An isoleucine on a target helix lay where the heavy-chain loops of the starting antibody Fv converged. The target was a dinitrogenase iron-molybdenum cofactor biosynthesis domain-containing protein from Spirochaetota.

Target sequence: MIRAIATDDKLTVSKVFGRARYFAIFKGDDSEPTFLEGTYAAEHGAGTGAAALLAGQGVQEAIGPEFGPKAQEALIQVGIALTIAKAGTSFAELVQR

Starting Fv: VH: EVKLEESGGGLVQPGGSMKLSCVASRFNFSYQIMNWVRQSPEKGLEWVAQIALEALSYATHYAESVKGRFTISRDDSKSSVYLQMNNLRAEDTGIYYCTGNNYENWGQGTLVTVSA VL: DIVMTQAAPSVPVTPGESVSISCRSSKSLLNEFGQAQLYWFLQRPGQSPQLLIYRLLFRNSGVPDRFSGSGSGTAFTLRISRVEAEDVGVYYCMQLLEPPYTFGAGTKLELK

Modelled complex:
């Protein structure tokens, strides 16, 4: 499974999904992530832009602190499942799940 | 691992009613759009219905062949999705699967037979 | 409704050979981001459908790299290199661009 975690510090879950500085992309359960620059600077549709970015990477699951309705709709349209994790949760905690 | 389990199928007369259930485990059900897909020898795989998340007001969509007769619903507290099927017809016969919006995980299916 | 056509109802194969399975759509499956919403499934005898390829190009977890997807906006191919006995079953394409979501009729892969 290819998973993306929204993050601002490359270590913990970000405060928001669509305006996150980065996405940590995990291929497989125990792989080290690669980091993608987020769509945080977009004037419009940051959540929609994030969904398109993740879909282009083959992401199947997005992990973030919450998802606004537009971000939810966009992720669902591209077939990405959503998972809530508290802002500030470490990647180590999420990997142990 | 993620598991989906359909239940509630069986034999029913034309014009009858039946309610299917799908229970999810190890799955964040409340954050998945859920679908029913059916399969028959005559029609193959056929998407039937979809129900959205709470943030999208649980919006529903149906295949034209079932619109007005079938109702999809969900109970997020029970990690469950349902399909109420009314005024059943022979062409509704098939195996009914539930699956999420990424179509990665499918249940085993539950058989519905509509026969006179 | 988008019609999905798999013209070949079956394809015979000898283990070790490569095969291609074709699918066509009645309209472009590209979304507003240029991503084709075309999925491939395998159904082995007595089993539920199993996701192989999503969004035209991506292999689902656990799917061997001998499976690959390719295509245009309306014409799609699933390629299976070095076919193994476990690859026997029915292969379905599916569009997820817009409701009603629709499947092809399936192509059965059979051993010679």
């Amino acid at each position: 499974m290819i998973r993306a975690i929204a993050t601002d510090d490359k270590l913990t879950v970000s405060k928001v999904f669509g305006r996150a500085r980065y996405f940590a992309i995990f291929k497989g359960d125990d792989s080290e992530p690669t980091f993608l620059e987020g769509t945080y600077a977009a004037e419009h549709g940051a959540g929609t832009g994030a969904a398109a970015l993740l879909a282009g990477q083959g992401v199947q699951e997005a992990i973030g602190p919450e998802f606004g309705p537009k971000a939810q709709e966009a992720l669902i349209q591209v077939g990405i499942a959503l998972t809530i994790a508290k802002a500030g949760t470490s990647f180590a905690e999420l990997v142990q799940r | 691992e993620v598991k989906l389990e359909e239940s509630g199928g069986g034999l029913v007369q034309p014009g009858g009613s039946m309610k299917l259930s799908c229970v999810a485990s190890r799955f964040n059900f409340s954050y998945q759009i859920m679908n029913w897909v059916r399969q028959s020898p005559e029609k193959g795989l056929e998407w039937v219905a979809q129900i959205a998340l709470e943030a999208l007001s649980y919006a529903t969509h149906y295949a034209e062949s079932v619109k007005g007769r079938f109702t999809i619903s969900r109970d997020d507290s029970k990690s469950s999705v349902y399909l109420q099927m009314n005024n059943l017809r022979a062409e509704d016969t098939g195996i009914y699967y539930c699956t999420g919006n990424n179509y990665e995980n499918w249940g085993q299916g539950t058989l519905v037979t509509v026969s006179a | 409704d988008i019609v999905m056509t798999q013209a070949a109802p079956s394809v015979p194969v000898t283990p070790g050979e490569s095969v291609s399975i074709s699918c066509r759509s009645s309209k472009s499956l590209l979304n507003e981001f240029g991503q084709a919403q075309l999925y491939w499934f395998l159904q082995r005898p007595g089993q539920s459908p199993q996701l192989l390829i999503y969004r035209l190009l991506f292999r689902n977890s656990g799917v061997p790299d001998r499976f690959s997807g390719s295509g245009s906006g309306t014409a799609f191919t699933l390629r299976i290199s070095r076919v193994e006995a476990e690859d026997v079953g029915v292969y379905y394409c599916m569009q997820l661009l817009e409701p009603p979501y629709t499947f092809g009729a399936g192509t059965k892969l059979e051993l010679k």

All structures and outcomes here were predicted rather than measured, and real binding may differ. Numbering is sequential along each chain. Binder residues are marked heavy or light, and unmarked residues belong to the target. The template is the best design at each point.

## Design 1: heavy E104K

Heavy E104, in CDR-H3, only grazed target M1 and Q60. When heavy E104K was introduced into the template, predicted binding improved, and the edit was kept.

The lysine rested against M1. Elsewhere, heavy L53 and heavy N101 gained hydrogen bonds to Q72 and L75, respectively, while heavy Y31 lost L82. The benefit may have come from the reversed charge or from this wider resettling.

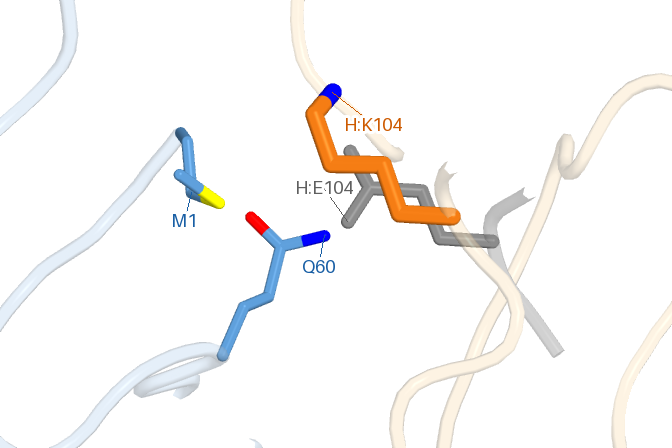
Heavy E104K near target M1 and Q60, with the old side chain gray, the new one orange and target residues blue. Dashes in these pictures mark polar contacts in a single prediction; some don't hold up in repeat predictions, and the text doesn't count them.

## Design 2: heavy N28E and heavy N102L

Heavy N28 in CDR-H1 had no stable partner, while heavy N102 in CDR-H3 hydrogen-bonded to the Q60 backbone and touched A81. Introducing both edits sharply decreased predicted affinity, and they were dropped.

No reliable pose emerged. A leucine side chain cannot make that hydrogen bond, but neither edit was tested alone.

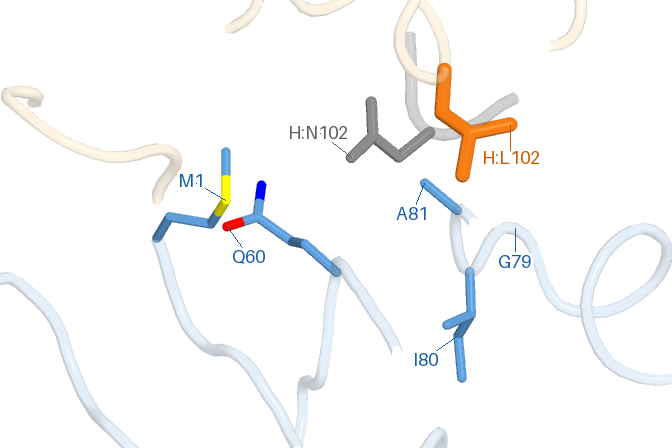
Heavy N102L near target M1, Q60 and G79 to A81.

## Design 3: heavy Q32N

Heavy Q32 in CDR-H1 brushed A81 and L82. The asparagine variant was predicted to bind far worse, so the template stood.

Heavy N32 only brushed A81, and the pose shifted, breaking the hydrogen bonds to Q72 and L75. Shortening the amide side chain by one carbon apparently unsettled the neighbouring loops in this template.

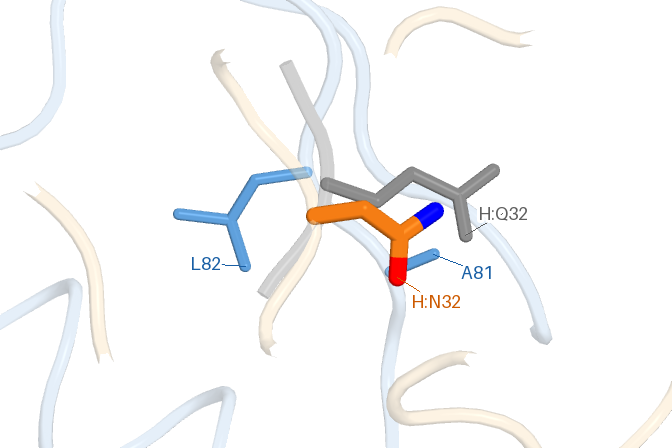
Heavy Q32N beside target A81 and L82.

## Design 4: light F58S

Light F58 in CDR-L2 lay against Q57 and G58, where a target helix ends. What light F58S produced was much weaker predicted binding, and it was discarded.

The Fv could not be placed with confidence. Glycine leaves backbone exposed for a flat ring to cover, and serine was probably too small and polar to substitute.

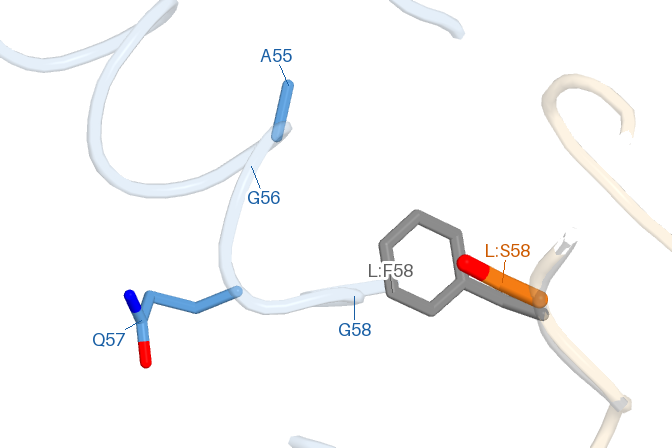
Light F58S, overlaid on the template's pose, near target A55 to G58.

## Design 5: heavy A52N with light R55Y, F58M and S61W

Heavy A52 in CDR-H2 skimmed Q72 and I76. In CDR-L2, light R55 hydrogen-bonded to the backbones of target A55, V59 and V78, light F58 covered Q57 and G58, and light S61 bonded to the M1 backbone. The combined change seemed to hurt modelled binding badly and was rejected.

There was no dependable pose to inspect. Losing the arginine's bonds was a plausible cause, though any of the edits could have contributed.

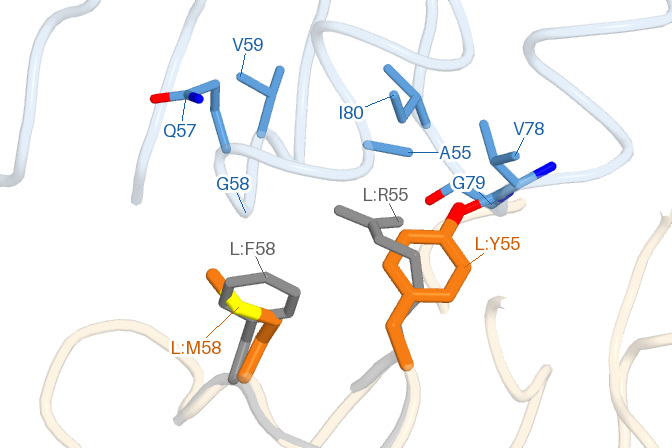
Light R55Y and light F58M, overlaid on the template's pose, near target A55, Q57, G58, V59 and V78.

## Design 6: light R55P

Light R55, which bridged the backbones of target A55, V59 and V78, was now edited alone. When proline entered the template, predicted binding was greatly weakened, so arginine stayed.

The placement was again uncertain. Arginine suits the free carbonyls found at helix ends, whereas proline donates no hydrogen bonds and may also have distorted the loop.

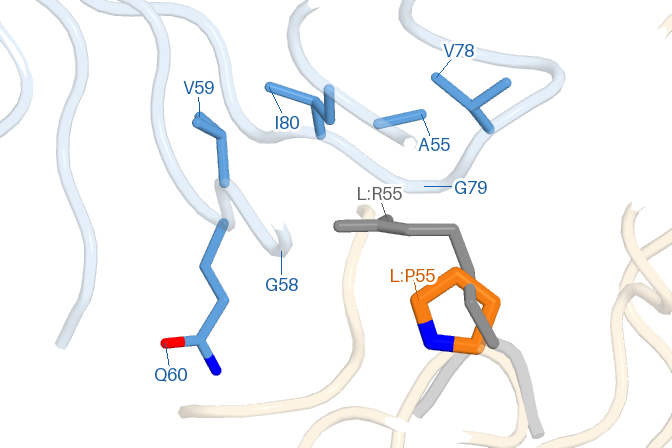
Light R55P, overlaid on the template's pose, near target A55, V59 and V78.

## Design 7: heavy L53I

Heavy L53 in CDR-H2 touched Q72 and L82, and its backbone hydrogen-bonded to Q72. Introducing isoleucine decreased predicted affinity, and the template was unchanged.

Heavy I53 met I76 instead. Heavy L56 lost P69 and Q72, and heavy N101 lost its bond to L75, although heavy Y31 regained L82. Branching nearer the backbone may have loosened this version of the loop from the helix.

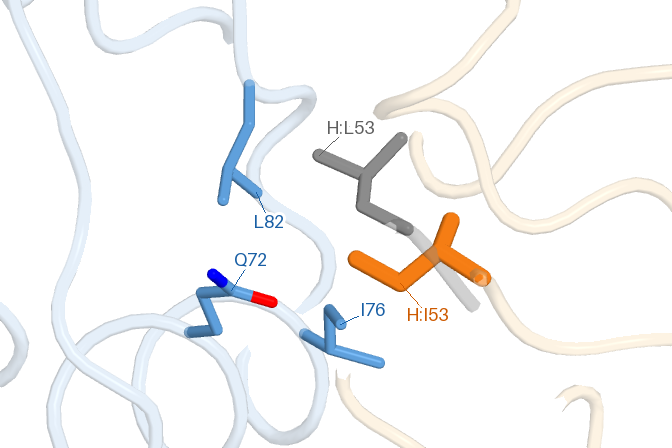
Heavy L53I among target Q72, I76 and L82.

## Design 8: light N60R

Light N60 in CDR-L2 hydrogen-bonded to target Q60. The arginine variant bound far worse in the prediction and was set aside.

No trustworthy pose was found. Arginine's length or positive charge may have been unsuited to this close polar contact.

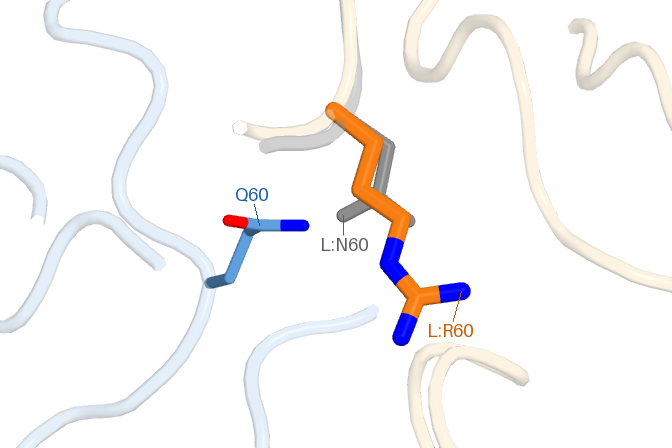
Light N60R, overlaid on the template's pose, beside target Q60.

## Design 9: light Q35F and light Q37M

In CDR-L1, light Q35 hydrogen-bonded to the target A52 backbone, and light Q37 grazed Q77 and V78. What the pair produced was tighter predicted binding, and both joined the template.

Light F35 lay on target A55 and G56, light M37 met V78, and light F33 gained A74, Q77 and V78. Covering these largely nonpolar helix surfaces probably outweighed the lost hydrogen bonds to A52, Q72 and L75. Each edit's share remained unknown.

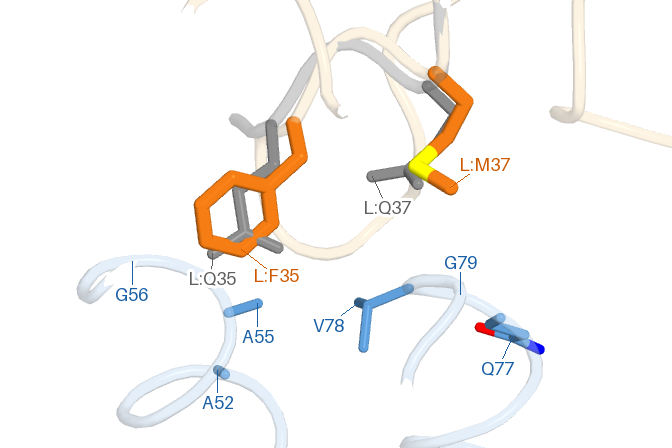
Light Q35F and light Q37M near target A52, A55, G56 and V78.

## Design 10: heavy Y31W and K104E with light E32T and Y39N

Heavy Y31 in CDR-H1 touched I84, and heavy K104 touched M1. In CDR-L1, light E32 skimmed Q77, and light Y39 skimmed V78 and G79. The change seemed to hurt predicted binding and was not kept.

Heavy W31 reached F67, Q72, L82 and I84, light T32 hydrogen-bonded to Q77, and heavy E104 still touched M1. Light N39 had no lasting partner, and heavy N102 lost A81. These contacts did not clearly explain the decline, though undoing the helpful lysine edit may have contributed.

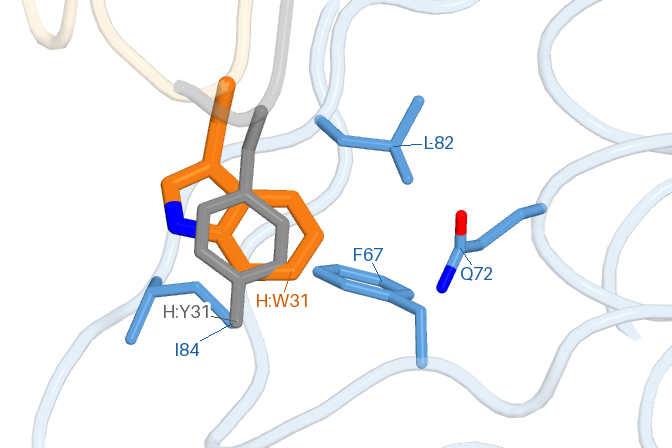
Heavy Y31W among target F67, Q72, L82 and I84.

## Design 11: light E32D

Light E32 made only glancing contact with Q77. The aspartate variant's predicted affinity was roughly maintained, and the template kept glutamate.

The shorter acid had no persistent contact, suggesting that the original touch mattered little.

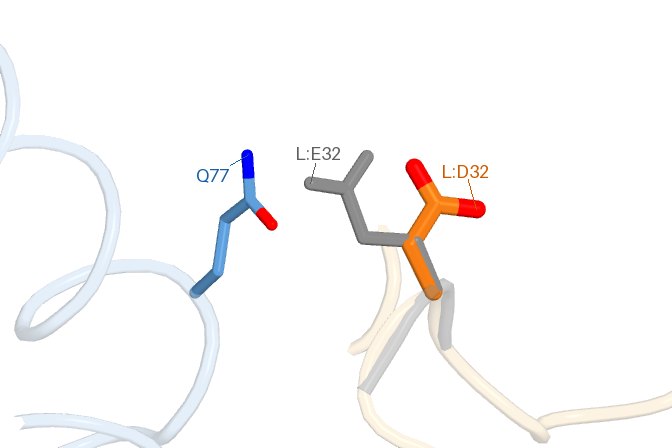
Light E32D near target Q77.

## Design 12: heavy N28S, Q32N and N102T with light N60D

In this template, heavy N28 touched I84, and heavy Q32 hydrogen-bonded to the L82 backbone. Heavy N102 touched A81 and bonded to the backbone of Q60, the residue also held by light N60. When these edits were introduced, predicted binding improved, and all were carried forward.

Heavy S28 and heavy N32 lay on T83 and A81 and bonded to the I84 and L82 backbones, respectively. Heavy T102 kept only A81, light D60 kept the Q60 bond, and nearby heavy residues gained packing on Q72 and I76. Short polar side chains seemed to suit the target strand. Heavy Q32N had hurt alone, so its effect apparently depended on its companions or the newer template.

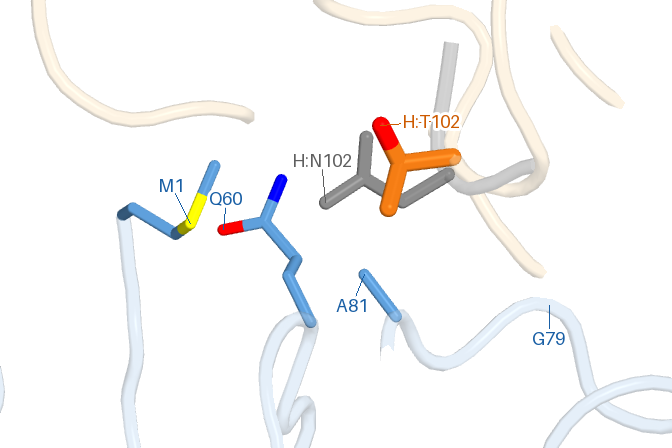
Heavy N102T near target M1, Q60, G79 and A81.

## Design 13: heavy L53I and heavy A55S

In CDR-H2, heavy L53 rested on Q72 and I76, and heavy A55 on P69 and Q72. Introducing the pair increased predicted affinity, giving a new template.

Heavy I53 retained both partners, while heavy S55 touched P69 and hydrogen-bonded to Q72. The new hydroxyl may explain the contrast with isoleucine alone, but the template had also changed since then.

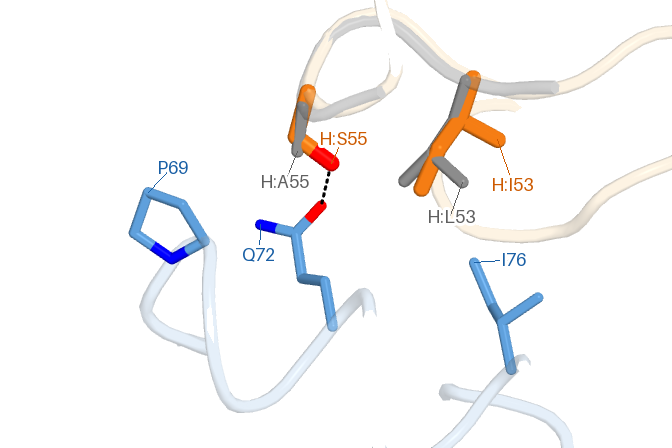
Heavy L53I and heavy A55S beside target P69, Q72 and I76.

## Design 14: heavy Y31H

Heavy Y31 spanned Q72, L82 and I84. The histidine variant was expected to bind about the same, and tyrosine stayed.

The smaller ring kept only I84, and heavy S55 lost P69. Broad coverage from this position therefore seemed dispensable.

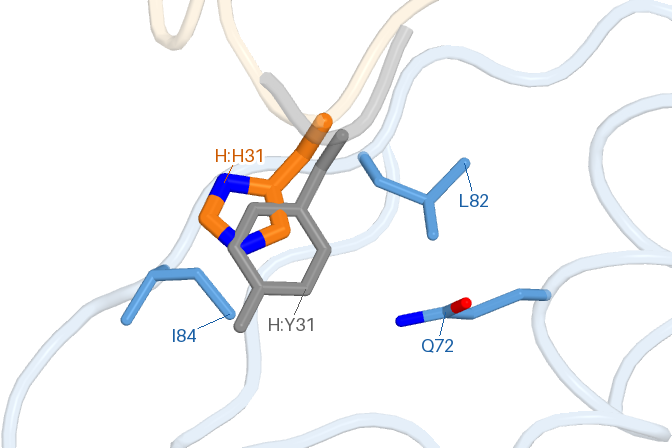
Heavy Y31H near target Q72, L82 and I84.

## Design 15: heavy S55N and light F33M

Heavy S55 touched P69 and bonded to Q72, while light F33 in CDR-L1 covered target T48, A52, Q77 and V78. What these edits produced was essentially unaltered predicted binding, and neither was adopted.

Heavy N55 touched P69 and Q72 and bonded to the P69 backbone. Light M33 traded T48 for A74. Each replacement plausibly did a similar job to its predecessor, though opposing effects could have cancelled.

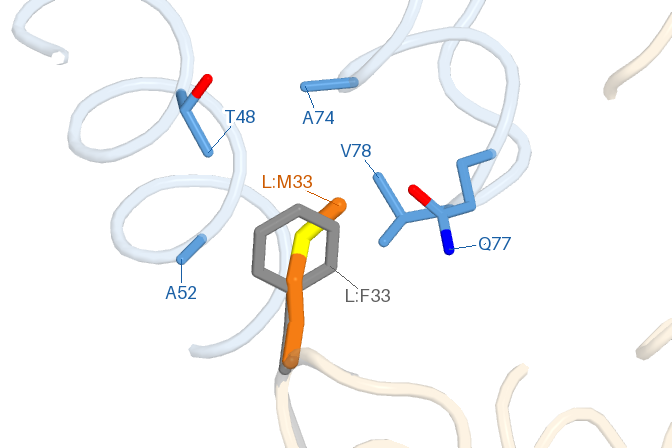
Light F33M among target T48, A52, A74, Q77 and V78.

## The best design and the target's preferences

Design 13 was best overall, with far better predicted binding than the start. It carried heavy N28S, Q32N, L53I, A55S, N102T and E104K, and light Q35F, Q37M and N60D.

Final Fv: VH: EVKLEESGGGLVQPGGSMKLSCVASRFSFSYNIMNWVRQSPEKGLEWVAQIAIESLSYATHYAESVKGRFTISRDDSKSSVYLQMNNLRAEDTGIYYCTGNTYKNWGQGTLVTVSA VL: DIVMTQAAPSVPVTPGESVSISCRSSKSLLNEFGFAMLYWFLQRPGQSPQLLIYRLLFRDSGVPDRFSGSGSGTAFTLRISRVEAEDVGVYYCMQLLEPPYTFGAGTKLELK

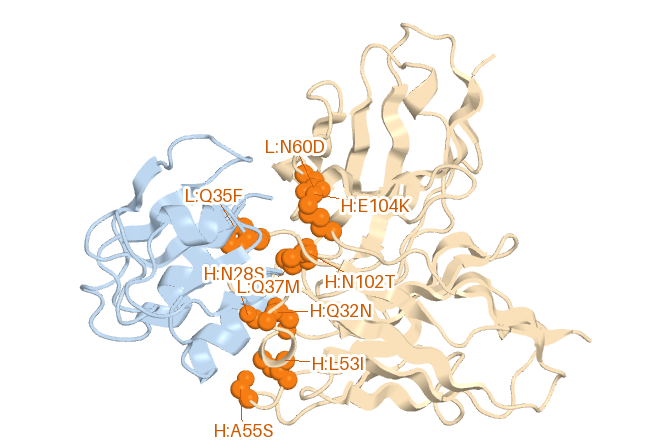
The final complex, with the target pale blue, the binder pale orange and side chains changed from the start as orange spheres.

On the light chain, the predictions favored light R55 bonding to backbone at the helix ends, an aromatic light F58 over Q57 and G58, and a short polar residue at light 60 facing Q60. They also favored nonpolar side chains at light 33, 35 and 37 across target A52, A55 and V78.

On the heavy chain, they favored lysine at heavy 104 and, as a set, short polar residues at heavy 28, 32 and 102 along the A81 to I84 strand. Heavy I33 and heavy I53 covered I76, with a small hydrogen-bonding residue nearby at heavy 55. Heavy 31 tolerated tyrosine or histidine.

The predictions argued against proline at light 55, serine at light 58 and arginine at light 60. They also cautioned against making heavy Q32N or heavy L53I alone, since each appeared in an improved design only alongside other edits.